The target, a GRAM domain-containing protein from a Thermoplasmata archaeon, poses a problem of mixed chemistry. The site combines a loop bearing two isoleucines with a stretch of β-sheet bearing a phenylalanine, and lysines and arginines surround both. A binder has to cover the nonpolar side chains while leaving the charges near water or a partner.

Target sequence: MDEFVLWEGKANLKMGIVKIAGELTITNKKLSFKSLSKEIEIKMRDIIRVEIVKKIIKRIKIETANQQYLFFVPRPENVFSLIKNFAGKKEGL

Starting binder, a helical miniprotein of 94 residues: EKELEEILSLDDNEGLTVEEIADLIKRLKKADLNEDLNKVMKAFRKIAKLIRGLFAGVSTSEAKAKMAKSGVSPDDFDDLEDWVDDDDEDFENQ

Predicted structure:
């Protein structure tokens, strides 16, 4: 199956104490986050869990085997649903 | 949007009361992230700085209790405390 873009927009990423503003692109295969100094790729097949965290500012928690990512995005429920549909799935059976 | 600009225009030393800061948090919770995510995040950090200034020299436990009396849950306080630094620039571990 070819890769196609599901969503693209501004995002803030939090990884522990690191907080970065940038651009998030979500495809059927991965999340790609790009900022001035950092590029992060999270494959859908590597996502163990996706959760919406409802604090003062809603955020999407992405868990992989090695890392935990918090994404602050517009329309977080919509973006959460897009990721949930593809998380953990192998592409191209 | 005008409400976010009002928050952003505040001085870090603005001298707000606990109740006034609690009201700012309430306003922020209603903000539309679709309008401007980065402004919302900046306003969030501004409020965190205002709290840090208000409780300078006070234990986290005491500050949390005082904010709870004005309707700011311990979870919300912890969320804000994590964002006290102004580091929305593209840096890895300063």
């Amino acid at each position: 199956m070819d890769e196609f873009v599901l969503w693209e927009g501004k995002a803030n990423l939090k990884m522990g104490i690191v907080k970065i503003a940038g651009e998030l692109t979500i495809t059927n295969k991965k999340l790609s986050f790009k900022s001035l100094s950092k590029e992060i790729e999270i494959k859908m097949r590597d996502i163990i869990r996706v959760e919406i965290v409802k604090k003062i500012i809603k955020r999407i928690k992405i868990e992989t085997a090695n890392q935990q990512y918090l994404f602050f995005v517009p329309r977080p429920e919509n973006v959460f649903s897009l990721i949930k549909n593809f998380a953990g799935k192998k592409e191209g059976l | 949007e005008k409400e976010l600009e009002e928050i952003l225009s505040l001085d870090d030393n603005e001298g707000l009361t606990v109740e006034e800061i609690a009201d700012l948090i309430k306003r922020l919770k209603k903000a539309d992230l679709n309008e401007d995510l980065n402004k919302v995040m900046k306003a969030f950090r501004k409020i965190a700085k205002l709290i840090r200034g208000l409780f300078a020299g006070v234990s986290t436990s005491e500050a949390k209790a005082k904010m709870a009396k004005s309707g700011v849950s311990p979870d919300d306080f912890d969320d804000l405390e994590d964002w006290v630094d102004d580091d929305d620039e593209d840096f890895e571990n300063q």

All the structures and binding effects that follow come from computation, not from experiment.

At the start, binder Ile25, Leu28, Val40, Phe44 and Leu80 gather around the target's loop residues Ile56 and Ile57. Binder Leu37, Met41 and Trp83 cover target Phe72 on the sheet, while binder Asp79, Asp82 and Asp87 pair with target Arg59, Lys14 and Lys19, respectively. This design serves as the current lead, and each step makes several substitutions in whichever design holds that place.

Step 1 changes Leu33 to Asp and Asp36 to Pro, both in a loop, and Trp83 to Tyr in helix 5. The variant is predicted to bind better and becomes the current lead. Leu33 lay against target Ile57 and Pro76, whereas Asp33 only grazes a polar patch including target Lys58 and Arg75, whose charge may suit a carboxylate. Tyr83 keeps the tryptophan's contacts with target Lys14 and Lys19 but gives up Phe72. Position 36 has no lasting contact either way, and the gain belongs to the set as a whole.

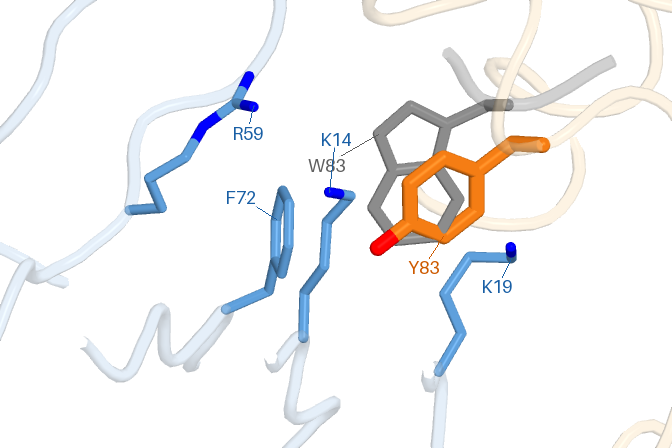
Trp83 to Tyr near target Lys14, Lys19, Arg59 and Phe72, with the old side chain gray, the new one orange and target residues blue. Dashes in these pictures mark polar contacts in a single prediction; the discussion ignores those that don't recur across predictions.

Step 2, Lys26 to Asn in helix 2 and Asp82 to Glu in helix 5, is predicted to bind about as well, so the lead stays. Position 26 does not engage the target. Glu82 retains the salt bridge to target Lys14 and the backbone hydrogen bond to Lys19, suggesting room here for a longer acid.

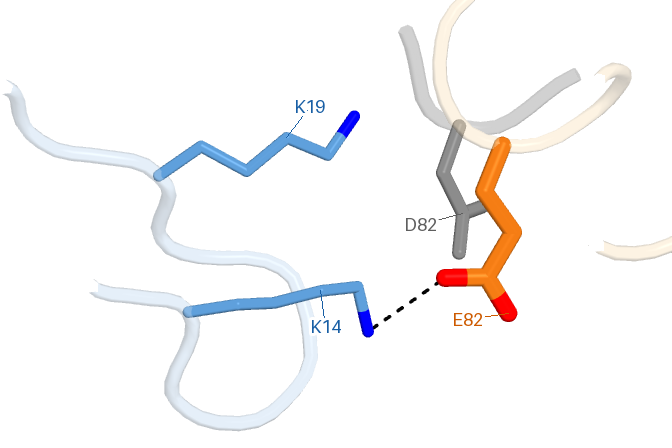
Asp82 to Glu beside target Lys14 and Lys19.

Step 3 combines Ile25 to Glu in helix 2, Phe44 to Trp in helix 3 and Glu89 to Lys in helix 6. It is predicted to bind far worse, and no reliable bound arrangement emerges. In the lead, Ile25 touches target Ile56, Phe44 touches both Ile56 and Ile57, and Glu89 has no regular partner. Burying a charge in this nonpolar pocket or crowding it with a larger ring could each be responsible.

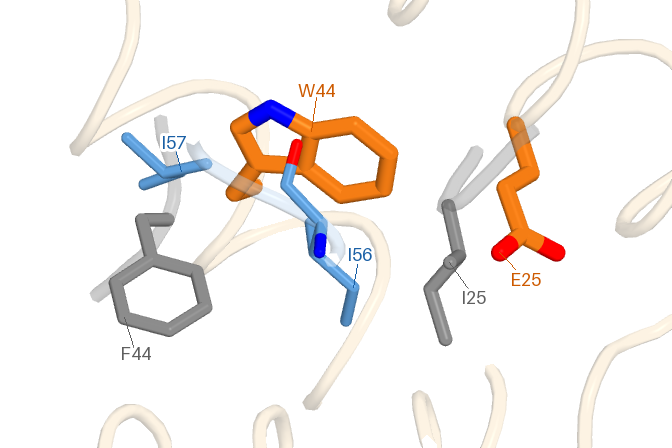
Phe44 to Trp and Ile25 to Glu around target Ile56 and Ile57.

With Asp82 to Lys and, in helix 6, Asp88 to Ser, step 4 is predicted to bind worse. Lys82 keeps the backbone hydrogen bond to target Lys19 but cannot form a salt bridge with Lys14. Ser88 gains a hydrogen bond to the backbone of target Lys19, apparently too little to offset having less negative charge near these lysines.

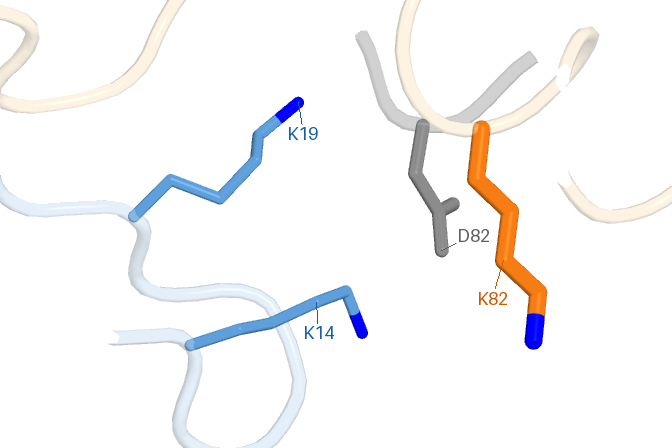
Asp82 to Lys beside target Lys14 and Lys19.

Step 5 makes Glu6 to Ala in helix 1, Asp32 to Gln in helix 2, Lys42 to Arg in helix 3 and Phe91 to Trp in helix 6. Predicted to bind better, it takes over as the current lead. Positions 6 and 42 remain out of contact, but the other two join the interface. Gln32, longer than Asp and able to donate hydrogen bonds, bonds to the backbone of target Ile56 and Lys58. The broad ring of Trp91 settles against target Asn12 and Lys19. Binder Asp33 also gains a backbone hydrogen bond to target Arg75. These additions plausibly explain the gain, though their shares are unknown.

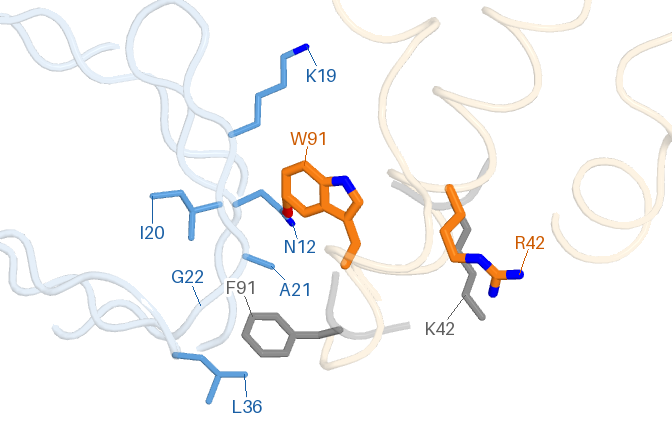
Phe91 to Trp and Lys42 to Arg, with target Asn12, Lys19, Ile20 and Ala21.

Step 6 pairs Asp76 to Glu with Asp82 to Glu, both in helix 5, and is predicted to bind far worse. Glu76 still touches target Ile56, and Glu82 still pairs with Lys14 but loses its backbone bond to Lys19. Binder Asp79 gains bonds to the backbone of the isoleucine loop, while Leu28 and Val40 lose target Ile57. Since Glu82 was tolerated in step 2, Glu76 disturbing the loop's fit is the likelier cause, although the lead has changed since then.

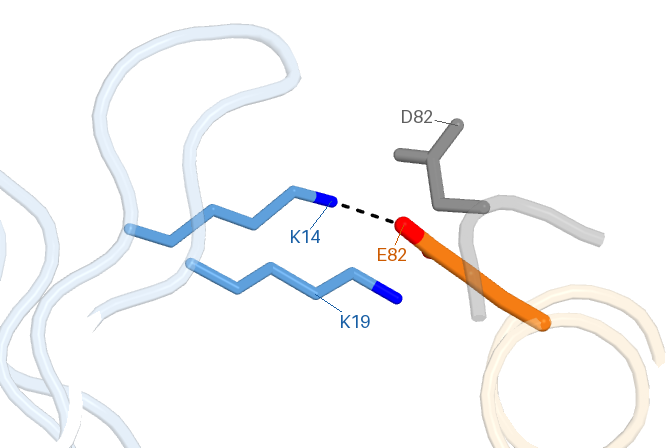
Asp82 to Glu, shown with target Lys14 and Lys19.

In step 7, Gly15 to Ile in a loop, Val40 to Ile in helix 3 and Asp76 to Tyr give a design predicted to bind worse. Ile15 stays clear of the target, Ile40 keeps target Ile57, and Tyr76 adds Lys55 to its contact with Ile56. However, binder Gln32 and Asp33 lose their hydrogen bonds to target Ile56 and Arg75. Extra bulk may displace the loop, so added contact need not mean a better fit.

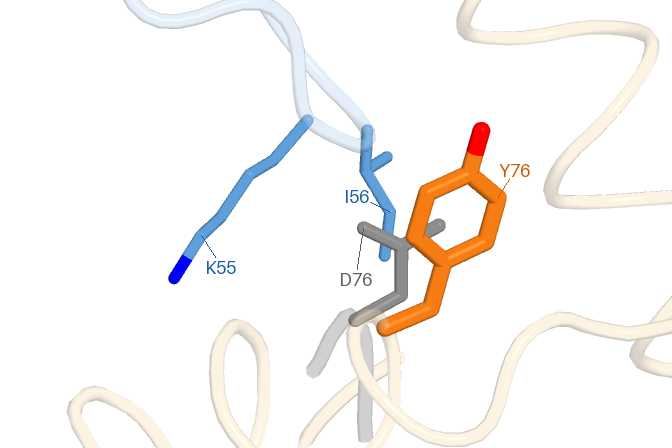
Asp76 to Tyr next to target Lys55 and Ile56.

Step 8 changes Leu28 to Tyr in helix 2, Asp33 to Gln and Asp76 to Leu. The design is predicted to bind far worse and cannot be placed on the target with confidence. In the lead, Leu28 meets target Ile57, Asp76 meets Ile56, and Asp33 by now forms a salt bridge with Lys58. A neutral Gln cannot supply that bridge, and the larger side chains may crowd the isoleucines.

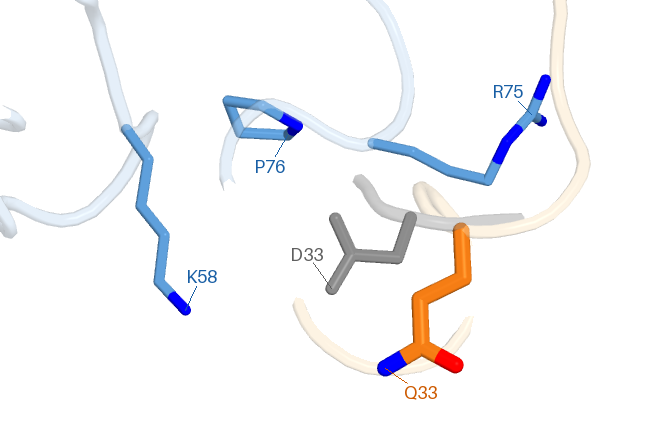
Asp33 to Gln near target Lys58, Arg75 and Pro76.

Step 9 brings Ile25 to Leu, Asp33 to Thr, Asp86 to Ile in a loop and Asp90 to Pro in helix 6. It too is predicted to bind far worse, with no dependable model of the complex. The substitutions remove the acids that paired with target Lys58 and Lys19, at positions 33 and 86, and reshape a side chain beside target Ile56. Position 90 had no regular contact, but proline could distort the helix carrying Trp91.

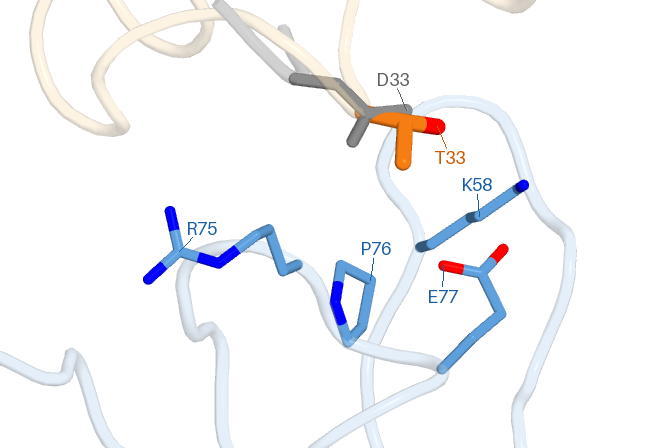
Asp33 to Thr among target Lys58, Arg75, Pro76 and Glu77.

For step 10, Met41 to Ala in helix 3 with Asp90 to Glu and Asn93 to Lys in helix 6, the design is predicted to bind far worse, and its placement is uncertain. Met41 rested on target Phe72, and alanine is probably too short to cover that ring. Asp90 had no lasting contact and Asn93 only brushed target Leu36, making the lost methionine the main suspect.

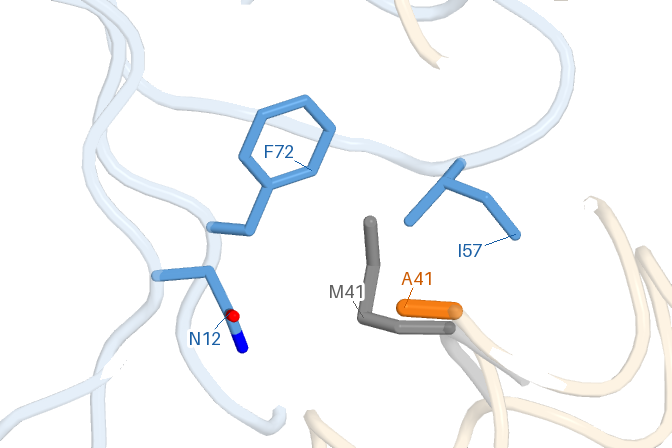
Met41 to Ala near target Asn12, Ile57 and Phe72, with the variant laid onto the earlier design's pose.

Step 11, Ser9 to Ala in helix 1 and Val18 to Pro in helix 2, is predicted to bind better and becomes the current lead. Neither position contacts the target, and binder Asp82 even loses its salt bridge to target Lys14, so contacts do not explain the gain. Alanine favors helices and proline often suits a helix's first turn, so a steadier binder fold is one possibility.

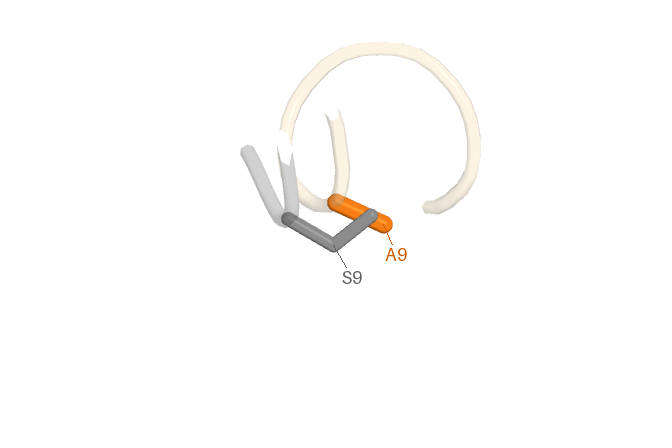
Ser9 to Ala, with no target residue close enough to draw.

Step 12 makes Glu1 to Ser at the N-terminus, Gln32 to Glu, Trp91 to Phe and Glu92 to Leu in helix 6. This set is predicted to bind far worse. Glu32 lacks the amide that donated hydrogen bonds to the backbone of target Ile56 and Lys58, and now scarcely reaches them. Phe91 trades target Ala21 for Phe72 and adds a backbone bond to Asn12. Ser1 and Leu92 make no lasting contact. The lost amide is the clearest chemical explanation, though it is not tested alone.

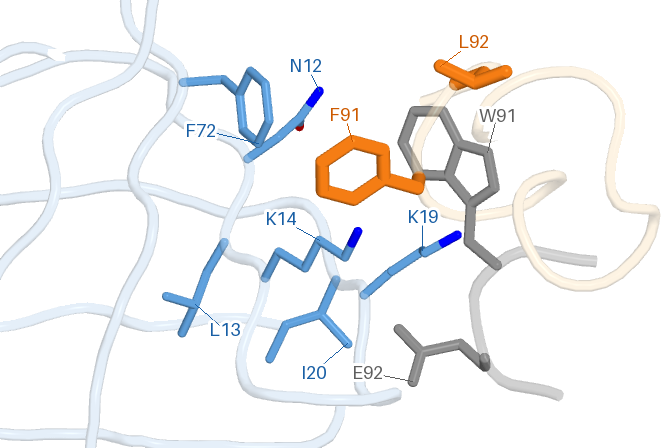
Trp91 to Phe and Glu92 to Leu near target Asn12, Lys19, Ile20 and Phe72, with the old binder laid onto the new pose.

Tyr83 to Arg and Glu92 to Asn make up step 13, which is predicted to bind worse. The tyrosine ring lay along target Lys14 and Lys19, whereas arginine holds neither, perhaps repelled by their charge. Asn92 loses a faint touch on target Ala21, and binder Trp91 shifts from Ala21 toward Leu13 and Lys14.

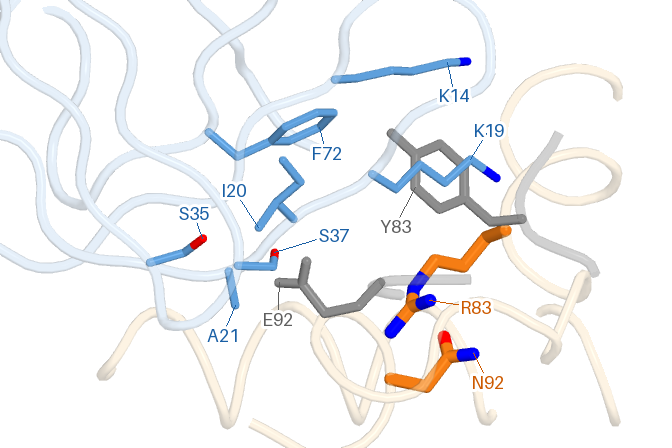
Tyr83 to Arg and Glu92 to Asn, with target Lys14, Lys19, Ala21 and Phe72.

Step 14 changes Leu8 to Ala in helix 1, Ser61 to Ala in helix 4 and Val84 to Ala in a loop. It is predicted to bind about the same, and the lead is kept. None of these positions engages the target, which may explain the tolerance. Elsewhere, binder Asp82 regains target Lys14 while Asp33 loses its backbone bond to Arg75.

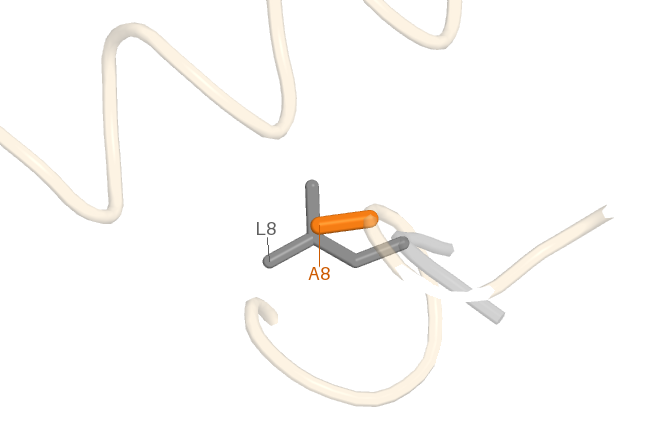
Leu8 to Ala, with no target residue near enough to show.

Step 15, with Asn34 to Glu in a loop and Val40 to Gln and Arg45 to His in helix 3, is predicted to bind far worse. Positions 34 and 45 have no regular partner before or after. Val40 sat against target Ile57, which the polar Gln40 hardly meets, and binder Asp33 loses its bonds to target Lys58 and Arg75. An amide in the nonpolar pocket may unsettle these neighboring interactions.

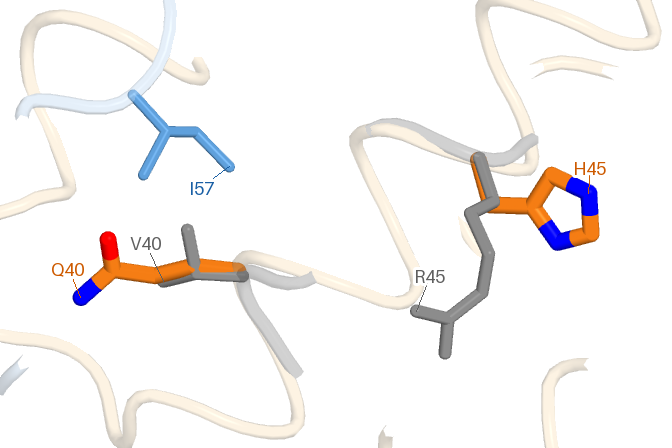
Val40 to Gln and Arg45 to His, with target Ile57.

Step 16 combines Leu28 to Arg, Leu37 to Ile in helix 3, Leu80 to Met in helix 5 and Tyr83 to Phe. The result is predicted to bind far worse. Arg28 abandons target Ile57, as does binder Val40. Ile37 stays on the sheet, exchanging target Pro74 for Lys10, and Met80 keeps Ile56. Phe83 leaves the target lysines for Ile57 and Phe72, while binder Gln32 moves toward target Val73 and Arg75. The interface rearranges, plausibly because a charge has entered the pocket.

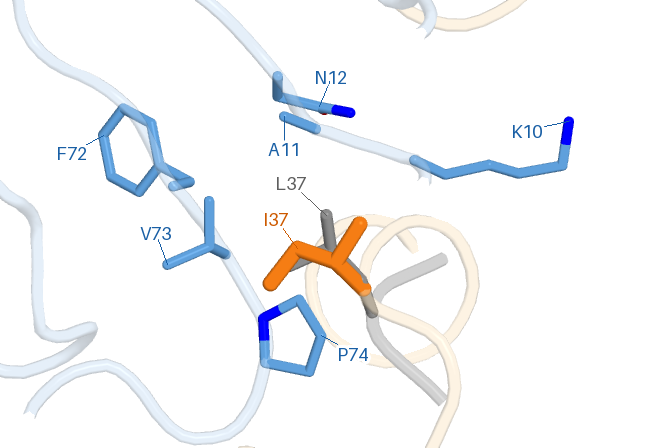
Leu37 to Ile near target Lys10, Ala11, Phe72, Val73 and Pro74.

In step 17, Trp91 to Phe with Glu92 to Trp is predicted to bind worse. Phe91 again swaps target Ala21 for Phe72, and Trp92 finds no lasting partner. Binder Asp33 and Asp82 lose their backbone bonds to target Arg75 and Lys19. Together with step 12, this suggests that the larger ring fits position 91 better, although position 92 changes both times.

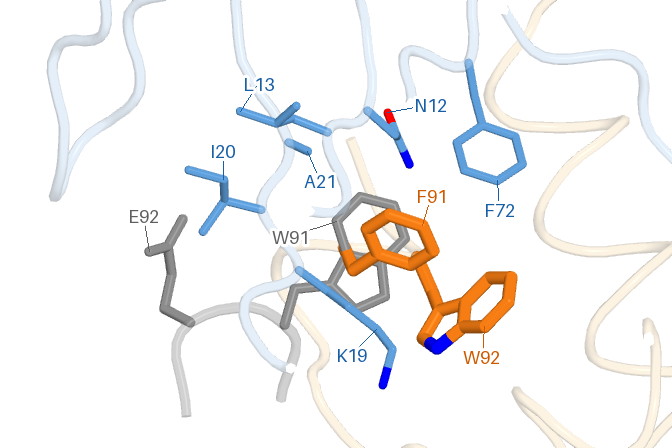
Trp91 to Phe and Glu92 to Trp near target Asn12, Lys19, Ala21 and Phe72, with the old binder laid onto the new pose.

The best design overall is that of step 11, which also carries the substitutions of steps 1 and 5. It is predicted to bind far better than the starting design, and its interface is modelled with confidence.

Final binder sequence: EKELEAILALDDNEGLTPEEIADLIKRLKKAQDNEPLNKVMRAFRKIAKLIRGLFAGVSTSEAKAKMAKSGVSPDDFDDLEDYVDDDDEDWENQ

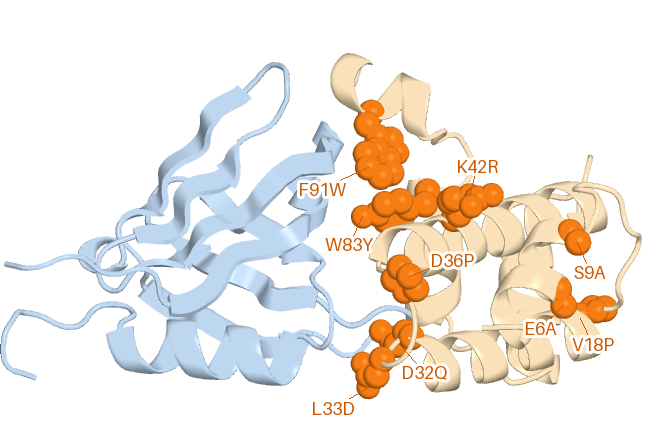
The final complex, with the target pale blue, the binder pale orange and side chains that differ from the start as orange spheres.

For this target, the predictions favor a snug nonpolar pocket around Ile56 and Ile57, built from binder Ile25, Leu28, Val40, Phe44 and Leu80, with the short Asp76 at its edge. On the sheet, they favor binder Leu37 and Met41 over target Phe72, Tyr83 along target Lys14 and Lys19, and Trp91 across target Asn12 and Lys19 to Ala21. At the rim, they favor a hydrogen-bond donor, Gln32, for the target's loop backbone, and the acids Asp33, Asp79 and Asp86 facing target Lys58, Arg59 and Lys19.

They disfavor polar or bulkier side chains in the pocket, shortening Met41, removing the rim acids, and positive charge at binder positions 82 and 83. Because every step changes several residues, these preferences are inferences from combinations.